Antibody Fv design against a Halopiger DUF7344 domain-containing protein

The starting design is an antibody Fv that sits on a helical face of its target, a DUF7344 domain-containing protein from Halopiger. All structures and effects on binding described here are computed predictions, not measurements. Residues are numbered sequentially along each chain, not by an antibody scheme.

Target sequence: MSRSTHHDLLFEALADGHRRRLCAYLADRDGTVEFADACATLCERSQCSRRTLEIELHHVHLPLLADADIIDYTQGADRIEPAENLPVAETILETTAEATCT

Starting design: VH: EVQLVQSGAEVKKPGSSVKVSCKASGYTFTDYNMHWVRQAPGQGLEWIGYIFLKIGDTKYAQKFQGRVTLTSDKSTSTAYMELSSLRSEDTAVYYCARSPYNELYLDVWGQGTTVTVSS VL: DIQMTQSPSSLSASVGDRVTITCRASEHVDDYLSWYQQKPGKVPKLLIYNADNLEEGVPSRFSGSGSGTDFTLTISSLQPEDVATYYCQHDYSFILTFGQGTRLEIK

Heavy CDR-H2 gathers around target H59, while CDR-H3 reaches target T52, I55 and E56. Heavy E103 and light D91 both form salt bridges with target R51, and light F94 lies against target F35, E54, I55 and H58. Each trial edits the reference, meaning the best design so far, and is compared with it.

Trial 1 is heavy Y50L with light D30E/Y32V. Heavy Y50 hydrogen-bonds to target H59, light Y32 contacts target R51 and E54, and light D30 has no steady partner. When it comes to these edits, predicted binding gets worse. The variant has no reliable placement on the target. Losing two rings and their hydroxyls may be the cost, but the edits cannot be separated.

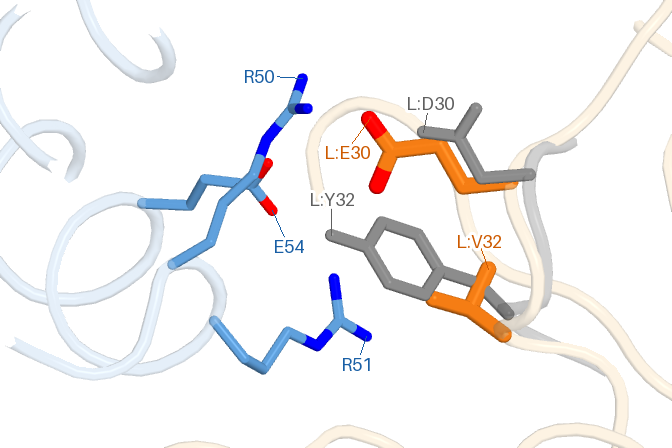
Light D30E/Y32V laid onto the earlier pose near target R50, R51 and E54, with old side chains gray, new ones orange and target residues blue. Throughout, dashed lines are the polar contacts of just the one model drawn; the text goes by what most predictions agree on, which may be fewer bonds.

Trial 2 is heavy Y50L/Y101K/N102I. The old residues hydrogen-bond to target H59, E56 and T52, respectively. The predicted consequence is weakened binding. Again no dependable pose emerges, perhaps because three polar contacts are disturbed together.

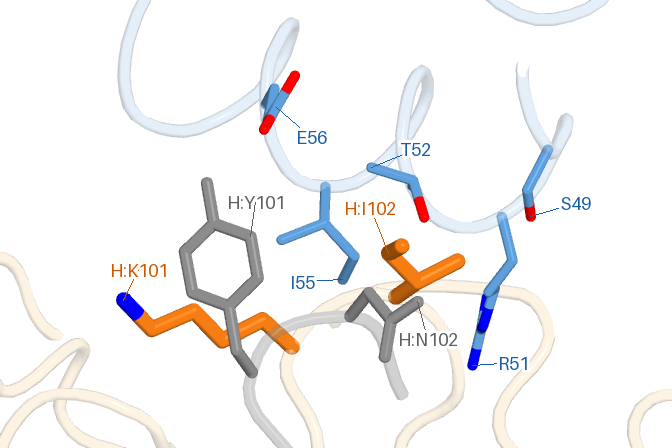
Heavy Y101K/N102I laid onto the earlier pose near target S49, R51, T52, I55 and E56.

Trial 3 combines heavy Y50R/N102G with light Y32I, replacing partners of target H59, T52, R51 and E54. The combination impairs modeled binding. Its position on the target is uncertain, and none of the new side chains is likely to reproduce the old hydrogen-bond geometry.

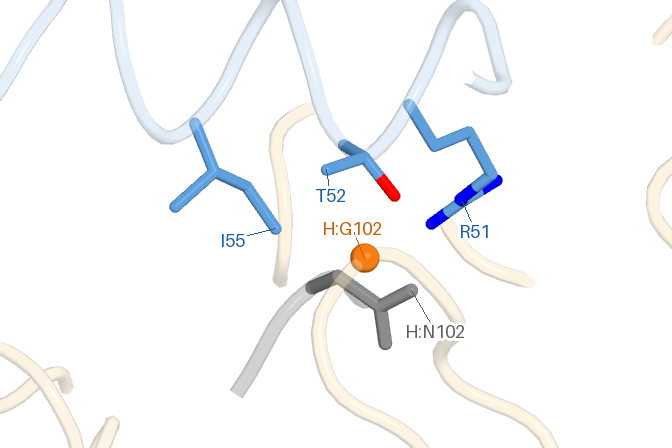
Heavy N102G with target R51, T52 and I55.

Trial 4 is heavy I55F/N102D with light D30Y. Heavy I55 rests on target H59, heavy N102 bonds to target T52, and light D30 has no regular contact. The modeled complex suggests looser binding than the reference. No clear pose is found, so the contacts cannot show whether added bulk or altered charge is responsible.

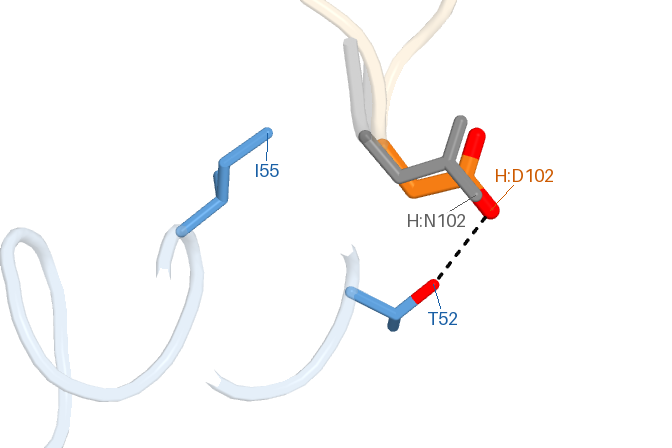
Heavy N102D with target T52 and I55.

Trial 5 alters the binder by heavy D57E alone, where the aspartate hydrogen-bonds to target H59. The predicted grip loosens. The variant has no settled pose. Since the charge is unchanged, the extra methylene probably puts the carboxylate in an unsuitable place.

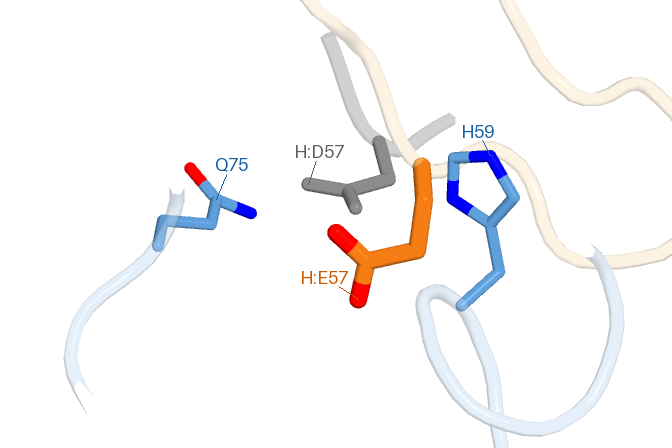
Heavy D57E with target H59 and Q75.

Trial 6 pairs heavy F52L with light D91L. The phenylalanine lies against target I55 and H59, and the aspartate pairs with target R51. With these edits, computed binding gets worse. The binder cannot be placed with confidence, plausibly because leucine replaces neither a broad ring nor a counter-charge.

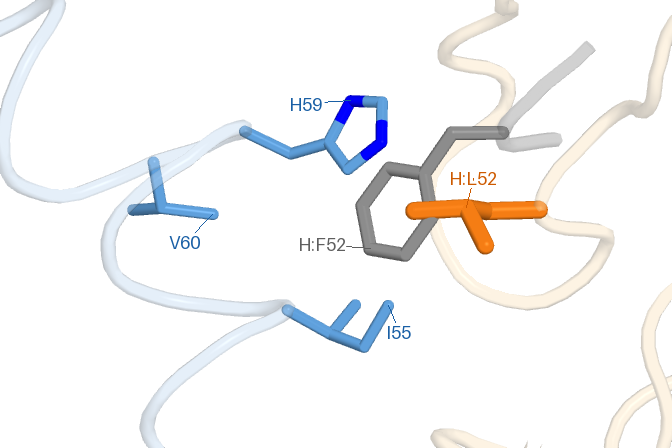
Heavy F52L with target I55, H59 and V60.

Trial 7 is heavy I55R/D57N with light F94L. Both old heavy residues contact target H59, and light F94 covers target F35, E54, I55 and H58. The predicted consequence is strengthened binding, and this design becomes the reference.

The pose shifts. Heavy R55 lies on target P63 and forms a salt bridge with target D67, heavy N57 bonds to the backbone of target H58, and light L94 keeps the old contacts except target F35. Heavy K59 gains a salt bridge to target D78, and the heavy T58 backbone bonds to target H58. CDR-H3 gives up its hydrogen bonds to target T52 and E56. The new charge pairs may outweigh that loss, though this trial credits no single edit.

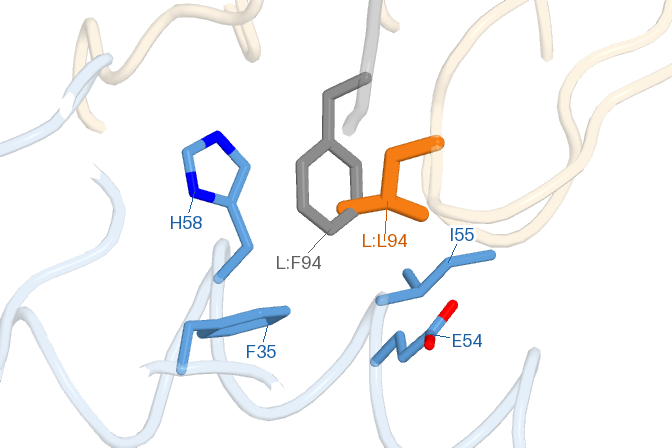
Light F94L with target F35, E54, I55 and H58.

Trial 8 is heavy N102G, at a residue that now only grazes target R51 and I55. This edit severely impairs predicted binding. No reliable pose remains, which such slight contacts do not explain. Asparagine may support the shape of CDR-H3, consistent with the earlier losses involving isoleucine, glycine and aspartate here.

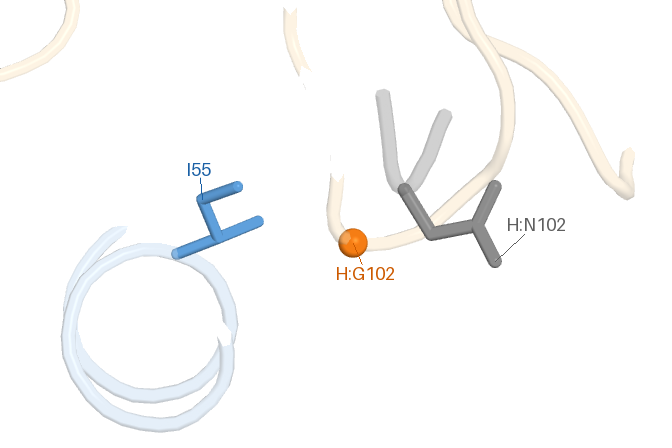
Heavy N102G with target I55.

Trial 9 is light L94F, restoring the ring where leucine touches target E54, I55 and H58. The modeled complex suggests that this loosens binding. The ring regains target F35, but heavy T58 loses its backbone hydrogen bonds to target H58 and Q75, and heavy N57 switches from the backbone of target H58 to that of H59. The larger side chain seems to keep CDR-H2 from its preferred seat.

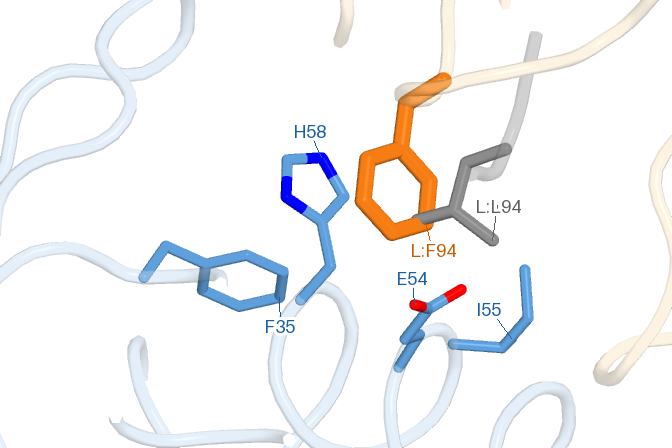
Light L94F with target F35, E54, I55 and H58.

Trial 10 alters the binder by light S93L, where the serine just brushes target E54. The predicted grip tightens, and the edit is carried forward. Leucine reaches target F35 and A36, probably covering a nonpolar patch that serine is too small and polar to use. Heavy F52 and R55 also gain packing against target V60.

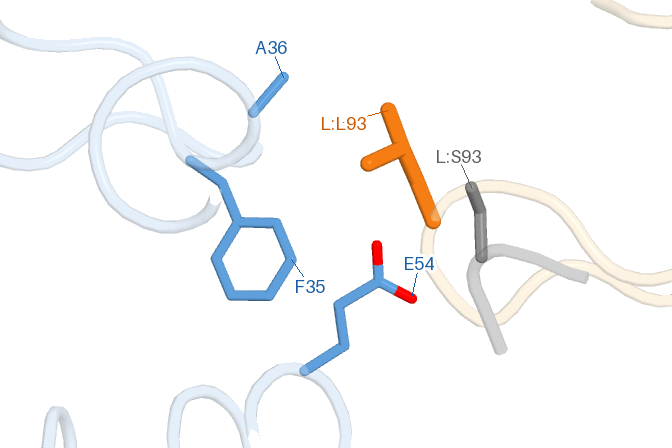
Light S93L with target F35, A36 and E54.

Trial 11 is heavy N57L/Y101T. In the reference, heavy N57 hydrogen-bonds to the side chain and backbone of target H59, while heavy Y101 hardly reaches target I55 and E56. For this pair, predicted binding gets better, and both edits join the reference.

Heavy L57 nestles against target H58, P63 and Q75, and the heavy T101 backbone bonds to target H59. Heavy R55 returns to target P63 and D67, and heavy K59 picks up target F35, though heavy Y50 and F52 lose some packing. Leucine likely suits the ring faces of histidine and proline, but the share of each edit is unknown.

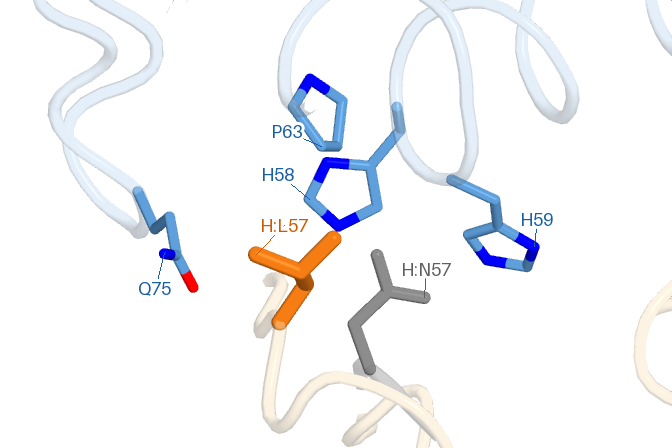
Heavy N57L with target H58, H59, P63 and Q75.

Trial 12 is heavy L104I with light Y32F/L93S. Heavy L104 and light Y32 lie against target R51, with the tyrosine also bonding to target S49. Light L93 now touches target A36, C39 and E54. The predicted consequence is weakened binding. Heavy I104 adds a contact with target I55, but light F32 cannot make the hydrogen bond, and light S93 touches target F35 while losing A36 and C39. Reduced nonpolar cover is a likely contributor, in line with trial 10.

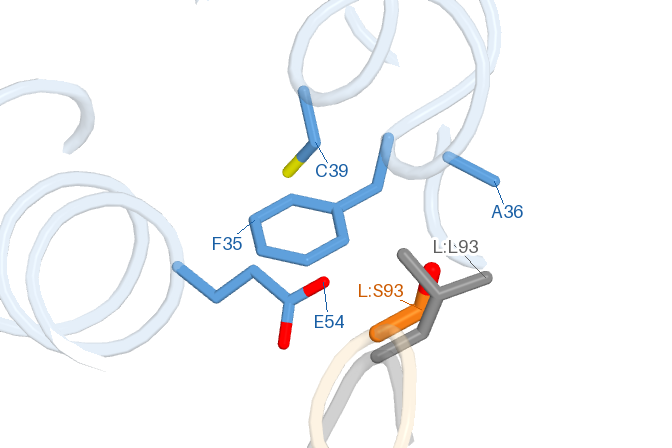
Light L93S with target F35, A36, C39 and E54.

Trial 13 is heavy L57S/K59E/T101A. The leucine contacts target H58, P63 and Q75, the lysine contacts target F35 and H58 and pairs with D78, and the threonine backbone bonds to target H59. Together the edits greatly impair modeled binding.

The pose moves. Heavy S57 bonds to target H59, heavy E59 bonds to target H58, and heavy A101 only skims target I55. The salt bridge to target D78 and the heavy T58 backbone bonds are gone. Putting an acid where the target offers an acid is a plausible cause, alongside the lost leucine packing.

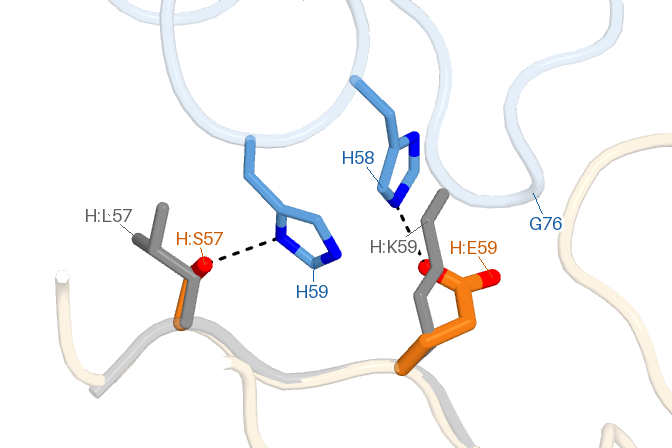
Heavy L57S/K59E near target H58, H59 and G76, with the old binder laid onto the new pose.

Trial 14 pairs heavy T101Y with light L94F. The threonine backbone bonds to target H59, and the leucine now touches target F35, E54, I55 and H58. The modeled complex suggests much looser binding than the reference. Both rings keep those contacts, yet heavy T58 again loses its backbone bonds, and heavy K59 leaves target F35. The echo of trial 9 points to bulk at light 94, although the tyrosine may contribute.

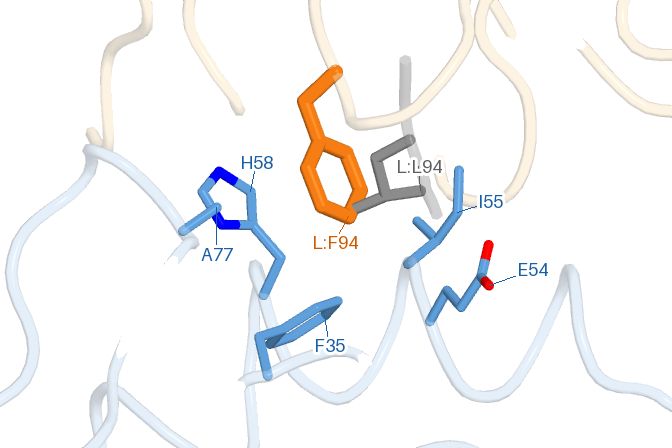
Light L94F with target F35, E54, I55, H58 and A77.

Trial 15 alters the binder by heavy T58H, at a residue whose backbone bonds to target H58 and Q75. The predicted grip stays about as it was, and the edit is not kept. Histidine preserves both bonds and adds packing on target Q75, while heavy Y60 loses touch with target G76. This position appears to work mainly through its backbone.

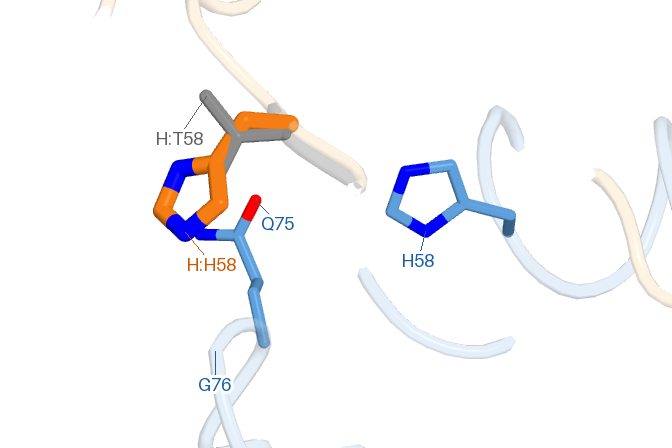
Heavy T58H with target H58, Q75 and G76.

The best design overall is the one from trial 11, which differs from the start by heavy I55R/D57L/Y101T and light S93L/F94L. It is predicted to bind far better than the starting design, with moderate confidence in the modeled interface.

Final design: VH: EVQLVQSGAEVKKPGSSVKVSCKASGYTFTDYNMHWVRQAPGQGLEWIGYIFLKRGLTKYAQKFQGRVTLTSDKSTSTAYMELSSLRSEDTAVYYCARSPTNELYLDVWGQGTTVTVSS VL: DIQMTQSPSSLSASVGDRVTITCRASEHVDDYLSWYQQKPGKVPKLLIYNADNLEEGVPSRFSGSGSGTDFTLTISSLQPEDVATYYCQHDYLLILTFGQGTRLEIK

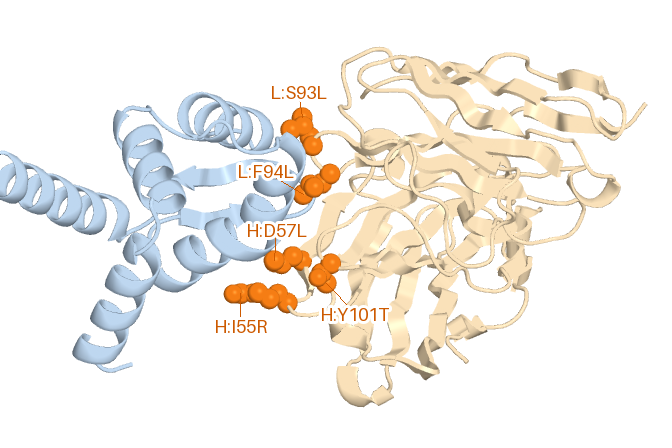
The whole final complex, with the target pale blue, the binder pale orange and side chains that differ from the start as orange spheres.

Against this target, the predictions favor complementary charges around a closely fitted center. Basic residues at heavy 55 and 59 meet target D67 and D78, while acids at heavy 103, light 91 and light 30 meet target R51 and R50. Between them, leucines suit light 93 against target A36 and C39, light 94 against target F35, I55 and H58, and heavy 57 against target H58 and P63. The favored pose also has backbone hydrogen bonds from heavy 58 to target H58 and Q75, and from a threonine at heavy 101 to target H59.

The predictions argue against phenylalanine at light 94, serine at light 93, glutamate at heavy 57 and glycine at heavy 102, where asparagine is best left in place. They also favor keeping heavy Y50, F52 and K59 and light Y32 and D91, though that evidence comes only from combined edits.